Antibody Fv design against an anti-sigma factor antagonist

The target is an anti-sigma factor antagonist from an Acidobacteriota bacterium.

Target sequence: MSLSIEIRQIEVVVVLELAGRLSVLEPEVKQIARRLIERGARFFIINLANVSYLDNFGLGQLCWIYTVVRNRGGDMKLLKPTPRIKQLLNITKLDTVFESCDREADAIASMPVVRTSVSV

Starting antibody, numbered sequentially along each chain: VH: EVQLVESGGGLVQPGGSLRLSCVASGFTFSSYSMNWVRQAPGKGLEWLSYINSDGDPIYYADSVKGRFTISRDNAKNSMYLQMNSLRAEDTAVYYCVREAKLSRSYGVPVDLPSWGQGTLVTVSS VL: DIVMTQSPLSLPVTPGEPASISCRSSQSSLGFSPWLLDWYLQKPGQSPQLLIYLISNRASGVPDRFSGSGSGTDFTLKISRVEAEDVGVYYCMQGQLPSTFGQGTRLEIK

In silico complex, binder last:
């Protein structure tokens, strides 16, 4: 089983919708996030509803995204983690780092929006 | 083989209502987000609505917000578009479109979007 | 909604010559531009097919004579050598929801 990714954008927020196995073998999530961050994305929602397998290497990809965007004034939130994923986050203590939401609208509304000048 | 079959189009008067259906086969429908897109005769493409694989979230184009309602029934491999308060400018071919995904399965990097053949809606008095 | 403006709307090209299609976005009310930009081709009598996603990535099976580029509000599709099979209408589409298409560029062999 492989990983598939749907990408959406709502205003300043990028949503990565993952399905399948988030692991070491093909780290597409990190690569996609890097490209979007290079183009200016700073706020990410990672939808985990259809993630059937998540290991420490997959968590490492999420930690990388979180660290990079936080260092650049952004944020990353999790969306719809399964009970198994919530348990993994608890065991690794990453539930103290990542904020999780059950609805996309709530995740978007809770993003720390900083109004900037409309000069680009 | 991926198939998307739209139905429910036809002739309707302004102010009327119509319900479009899209029946999917050849893939795991419940794992994919879906879209409605229309194309007026001789005109360009217009995206109308998006629905996530589990039904949340839903988004609409401003041109149809408040008049059209997208829904899905994953047990029936079906997506629907309820169209109310129809206007002449809603005349178009309506397409059911499966959202694209990036994938690394077996060296296939992208699941291409799949489009149905379309169903014609004519709004005329 | 973000408005996508394509140029030109009609593009006659001699076979074997390059072609270039421009797409410009308006900005959102928060002053950002779309990061998700796709290109589609609708050949005569066919449903649209994806050519380019995420500004510059070719979809599976798309020849390497097609390339996409852009940043900010300005995006370009280039065809290095136009072939007869490239005839059709090209659309850019921005992926910030609600999504919007450009008006389309009709490419024809002259």

All structures and effects described here come from computer predictions of the interface, and none has been measured.

1. What happens with heavy-chain S53Y+L102N? Ser53, in CDR-H2, only grazes the target's Asn50, while Leu102, in CDR-H3, pairs its backbone with the target's Ile5 and rests its side chain on Ile32. The variant is predicted to weaken binding greatly, and the starting design remains the parent. The model finds no reliable docking position, so there are no new contacts to inspect. A polar asparagine may suit the isoleucine patch poorly, or a tyrosine may be too large for position 53, but the two effects cannot be separated.

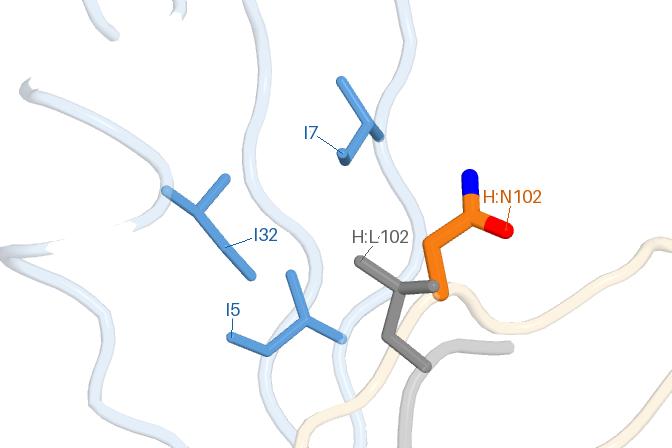
Heavy-chain L102N is shown with the old side chain in gray, the new one in orange, and target Ile5, Ile7 and Ile32 in blue. These views use one predicted model apiece and draw its polar contacts as dashes; the text goes by what most predictions agree on, which may be fewer bonds.

2. Can heavy-chain K101P replace a CDR-H3 lysine that lies against the target's Ser4? The mutation is predicted to be tolerated, with no real gain, and is not kept. Proline still contacts Ser4, suggesting that this contact does not need a positive charge. Hydrogen bonds from heavy-chain Tyr50 to target Glu6 and from heavy-chain Asn52 to target Glu17 disappear at little apparent cost.

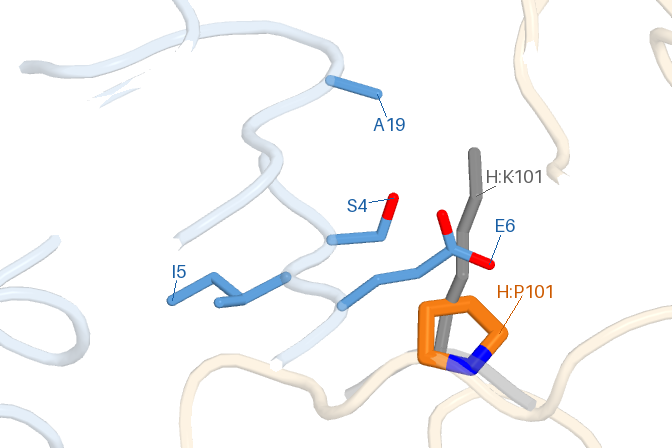
Heavy-chain K101P is shown with target Ser4, Ile5, Glu6 and Ala19.

3. How does heavy-chain S33V fare, given that Ser33 in CDR-H1 hydrogen-bonds to the target's Glu6? It scores far below the parent and is discarded. The antibody no longer has a dependable placement on the target. Valine has no hydroxyl to offer the carboxylate and adds a branched, nonpolar group beside it, either of which could explain the loss.

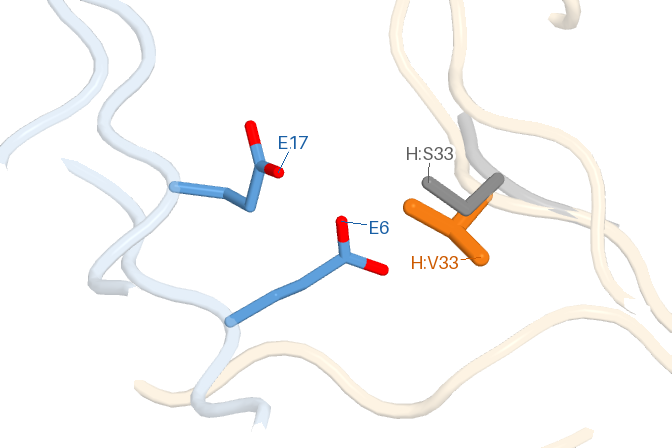
Heavy-chain S33V is shown with target Glu6 and Glu17.

4. What is the effect of heavy-chain P57I+Y106R? Pro57, in CDR-H2, sits against the target's Glu104, and Tyr106, in CDR-H3, has no consistent contact. The pair scores level with the parent, which stays in place. Ile57 takes over the contact with Glu104, Arg106 finds no steady partner, and heavy-chain Asn52 loses its hydrogen bond to target Glu17. Both positions seem permissive, although opposing effects could have cancelled.

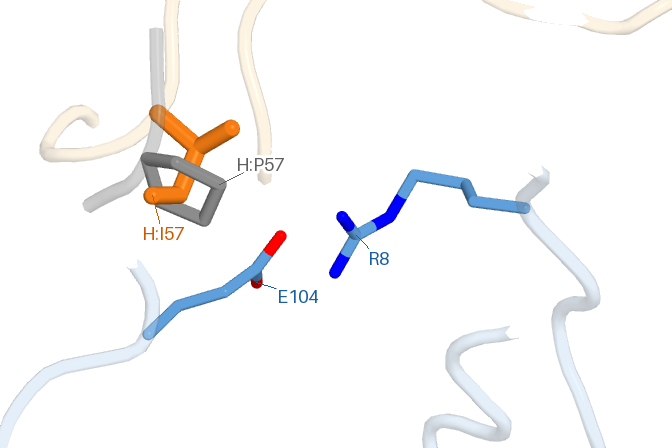
Heavy-chain P57I is shown with target Arg8 and Glu104.

5. What follows from heavy-chain A100P+P109G, both in CDR-H3? Ala100 just brushes the target's Glu6, and Pro109 makes no lasting contact. The combination is computed to be favorable and becomes the new parent. Pro100 also only brushes Glu6, and Gly109 has no regular partner, so the contacts do not explain the gain. Proline restricts the backbone and glycine frees it, so the loop may settle into a more suitable shape, but neither mutation can be credited alone.

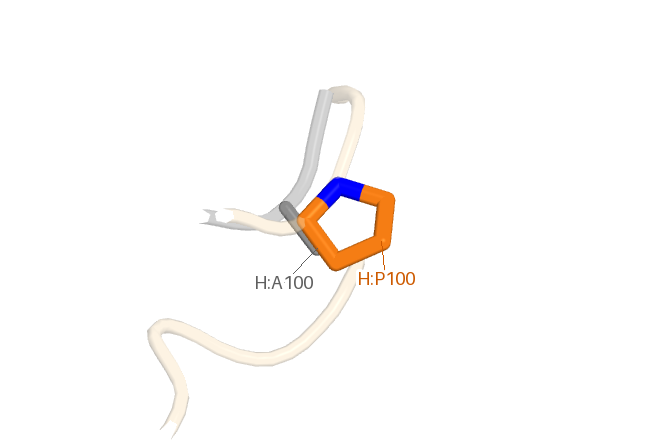
Heavy-chain A100P is shown with no target residue near enough to draw.

6. What does heavy-chain Y59M do at a CDR-H2 position whose ring leans on the target's Ile10? It is predicted to weaken binding, and Tyr59 is retained. Methionine makes no steady contact with the target. Heavy-chain Arg104 also loses its packing and salt bridge with target Glu26, and light-chain Leu97 leaves target Arg8, though light-chain Gln96 gains a hydrogen bond to target Gln9. A flexible side chain probably covers Ile10 less well than a flat ring.

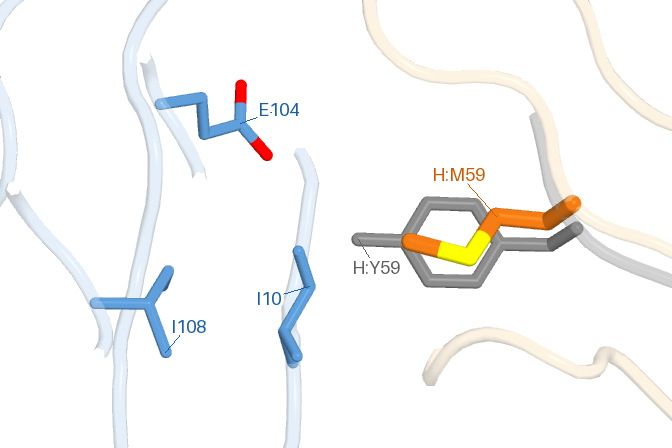
Heavy-chain Y59M is shown with target Ile10, Glu104 and Ile108.

7. Does heavy-chain V108K matter, when Val108 in CDR-H3 has no regular contact with the target? The mutation is computed to be unfavorable and is dropped. Lysine forms no steady contact either, so the interface offers no direct explanation. Valine may help support the loop in a way that a long, charged side chain cannot.

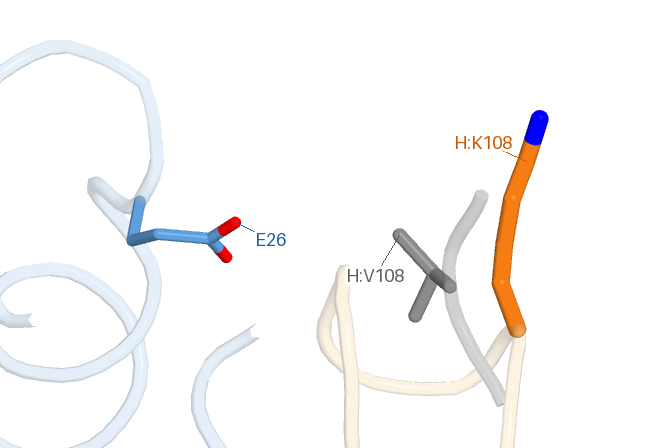
Heavy-chain V108K is shown with target Glu26.

8. What comes of light-chain W35V? This framework tryptophan contacts the target's Gln9, Val12, Val14, Arg39, Gly40 and Ala41, and hydrogen-bonds both to Gln9, through a backbone group, and to the backbone of Arg39. The variant is predicted to strengthen binding and takes over as the parent. Valine keeps the backbone hydrogen bond to Gln9 and packs against the target's Leu36 and Arg39, while light-chain Leu30 gains a backbone hydrogen bond to target Thr116. A compact hydrophobic group may fit more comfortably between the target's strand and helix, even though it touches less.

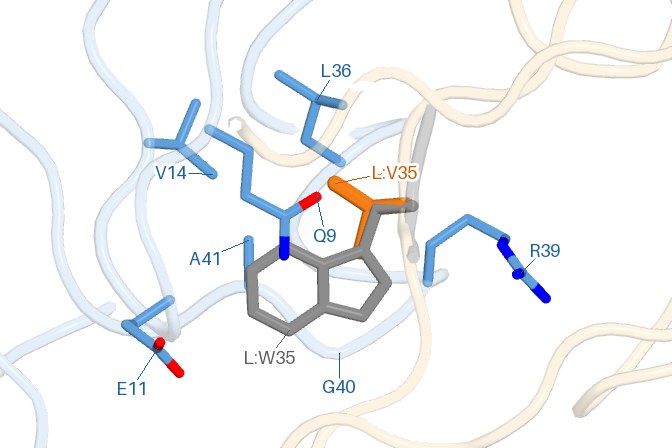
Light-chain W35V is shown with target Gln9, Glu11, Val14, Leu36, Arg39, Gly40 and Ala41.

9. How does light-chain S99R compare with the parent, whose Ser99 in CDR-L3 has no consistent target contact? It scores above the parent and is carried forward. Arginine reaches the target's Ile7 and Arg8 only marginally, and the hydrogen bond from light-chain Leu30 to target Thr116 is lost. These contacts do not account for the improvement, and no salt bridge to the target appears that would justify crediting the charge.

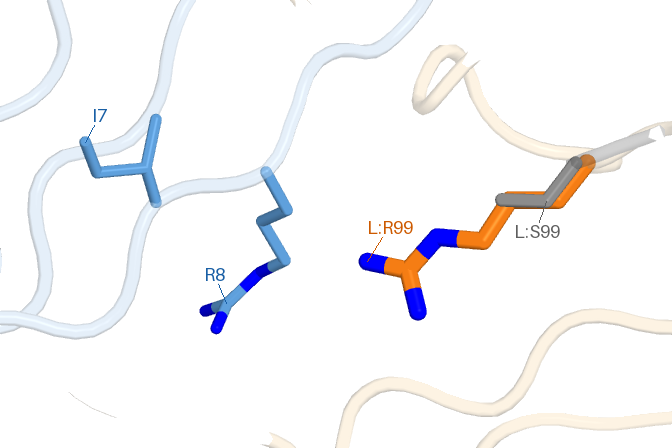
Light-chain S99R is shown with target Ile7 and Arg8.

10. What happens when heavy-chain D56N removes a negative charge from CDR-H2? Asp56 formed a salt bridge with the target's Lys80 in the starting design, but only grazes it in the current parent. Predicted binding is essentially unchanged, and the mutation is not adopted. Asparagine has no steady contact, and the salt bridge from heavy-chain Arg104 to target Glu26 lapses. Asp56 was probably contributing little by this stage.

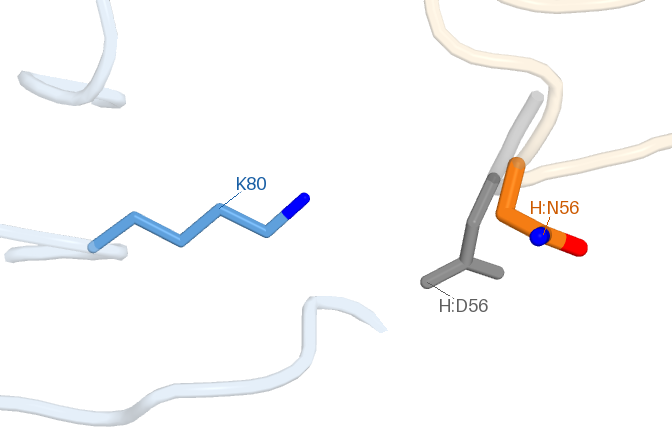
Heavy-chain D56N is shown with target Lys80.

11. What is the result of heavy-chain L102W, where leucine pairs with the backbone of the target's Ile5 and packs against Ile7 and Ile32? The change is predicted to be tolerated without advantage, so leucine stays. Tryptophan preserves these interactions and adds packing on Ile5. Elsewhere, heavy-chain Ser105 gains a hydrogen bond to target Ser2, and heavy-chain Arg104 loses its packing on target Glu26. The patch appears to accept a larger hydrophobic group without rewarding it.

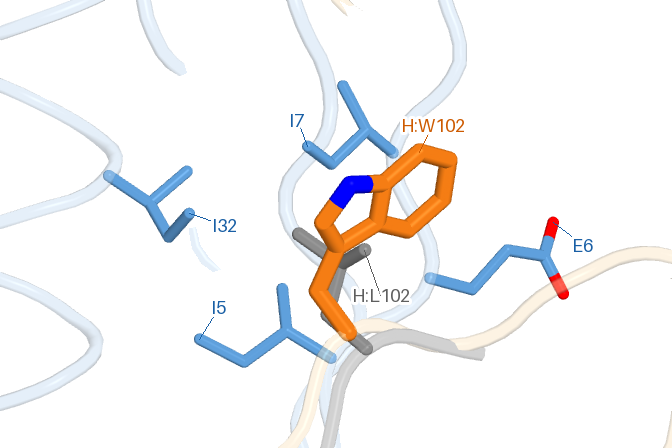
Heavy-chain L102W is shown with target Ile5, Glu6, Ile7 and Ile32.

12. What does heavy-chain Y59F change? In this parent, Tyr59 lies on the target's Ile10 and hydrogen-bonds to Glu104. The variant scores about the same as the parent and is set aside. Phenylalanine keeps the Ile10 contact and gives up the hydrogen bond. Taken with the predicted loss from methionine, this suggests that the aromatic ring matters more than the hydroxyl.

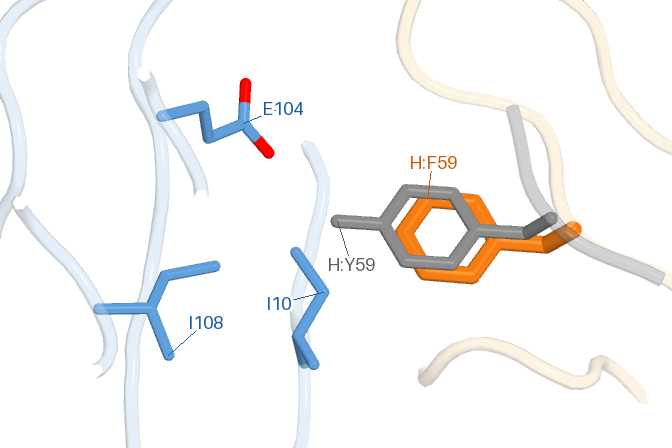
Heavy-chain Y59F is shown with target Ile10, Glu104 and Ile108.

13. How does the interface respond to light-chain L97G? Leu97, in CDR-L3, pairs its backbone with the target's Gln9 and lays its side chain against Arg8 and Ile10. The mutation is predicted to be damaging, and the parent stands. Glycine keeps the backbone hydrogen bond but loses the packing, and heavy-chain Arg104 parts from target Glu26. Heavy-chain Asp56 regains its bonds to target Lys80 and light-chain Val35 packs on target Gln9, without making up the difference. Backbone pairing alone seems insufficient here, perhaps because leucine both covers the strand and steadies the loop.

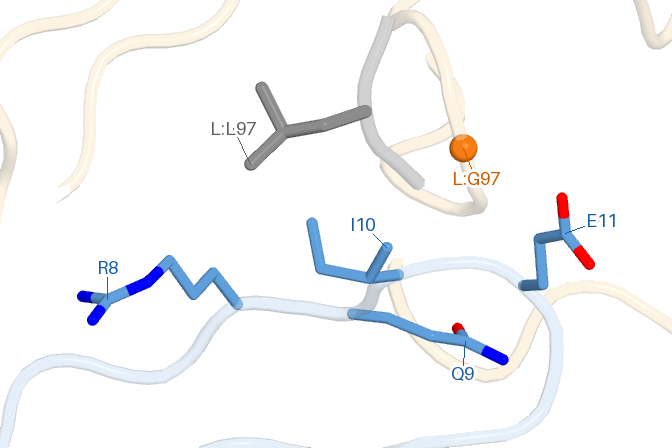
Light-chain L97G is shown with target Arg8, Gln9, Ile10 and Glu11.

14. What about light-chain I55L, at a CDR-L2 position that rests against the target's Arg39? The computed effect is neutral, and isoleucine is retained. Leucine makes the same contact, so either shape can apparently cover the arginine. The salt bridge from heavy-chain Arg104 to target Glu26 again drops out without a clear penalty, which makes it a doubtful explanation for the losses in variants 6 and 13.

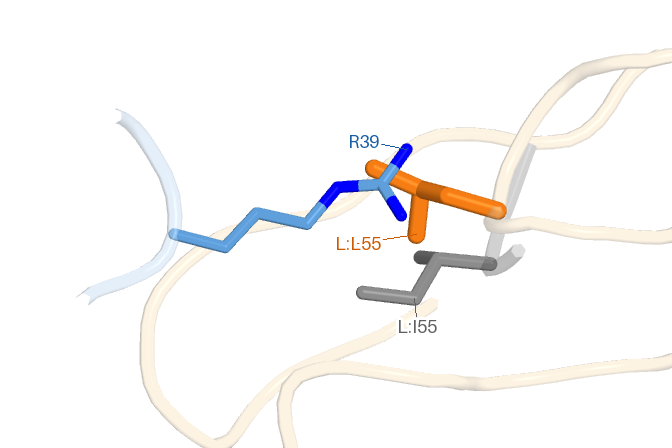
Light-chain I55L is shown with target Arg39.

15. What does light-chain Q96D do, given that Gln96 in CDR-L3 packs against the target's Gln9 and Glu11? It scores below the parent and is not kept. Aspartate still touches Gln9, but trades packing on Glu11 for a hydrogen bond to its backbone. Heavy-chain Asp56 bonds to target Lys80 and light-chain Leu30 contacts target Arg115, while heavy-chain Arg104 loses its salt bridge. The likely cost is a shorter side chain that brings negative charge close to the acidic Glu11.

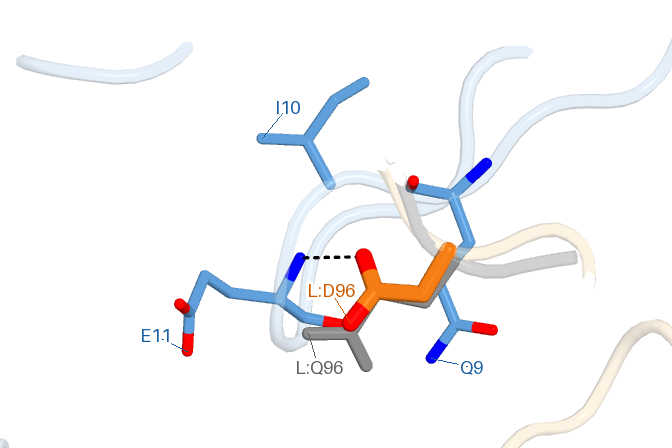
Light-chain Q96D is shown with target Gln9, Ile10 and Glu11.

The best design is variant 9, which carries heavy-chain A100P+P109G and light-chain W35V+S99R. It scores far above the starting design, and its interface is modelled with confidence.

Final sequence: VH: EVQLVESGGGLVQPGGSLRLSCVASGFTFSSYSMNWVRQAPGKGLEWLSYINSDGDPIYYADSVKGRFTISRDNAKNSMYLQMNSLRAEDTAVYYCVREPKLSRSYGVGVDLPSWGQGTLVTVSS VL: DIVMTQSPLSLPVTPGEPASISCRSSQSSLGFSPVLLDWYLQKPGQSPQLLIYLISNRASGVPDRFSGSGSGTDFTLKISRVEAEDVGVYYCMQGQLPRTFGQGTRLEIK

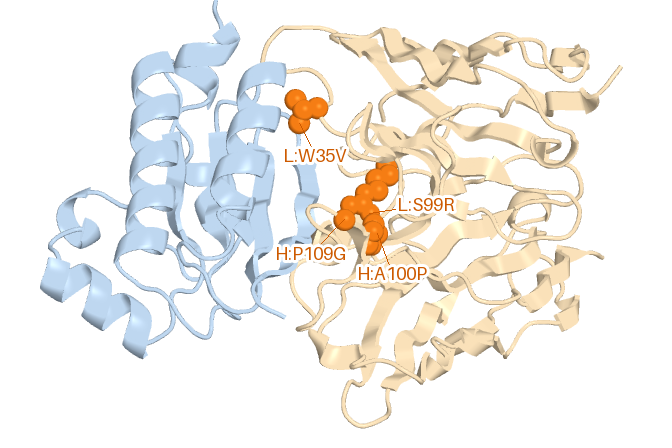
The whole final complex is shown with the target in pale blue, the antibody in pale orange, and side chains that differ from the start as orange spheres.

The predictions favor a binder that grips the target's strand from Ser4 to Ile10, with backbone pairing from heavy-chain 102 to Ile5 and from light-chain 97 to Gln9. They favor hydrophobic side chains at both positions: leucine or tryptophan at heavy-chain 102, and leucine at light-chain 97. They also favor a small hydrogen-bonding serine at heavy-chain 33 facing target Glu6, an aromatic ring at heavy-chain 59 over target Ile10, and neutral glutamine at light-chain 96 beside target Glu11. Against the helix bearing target Arg39, valine is preferred to tryptophan at light-chain 35, and either isoleucine or leucine serves at light-chain 55.

Away from the main contacts, the models prefer heavy-chain Pro100 with Gly109, heavy-chain Val108 and light-chain Arg99, for reasons that remain uncertain. Heavy-chain Tyr50, Asn52 and Asp54 supply polar contacts to the target's Glu6 and Arg8, Glu17 and Lys80, respectively, but were never mutated. The changes to avoid, on these predictions, are valine at heavy-chain 33, methionine at heavy-chain 59, lysine at heavy-chain 108, the heavy-chain S53Y+L102N pair, aspartate at light-chain 96 and glycine at light-chain 97.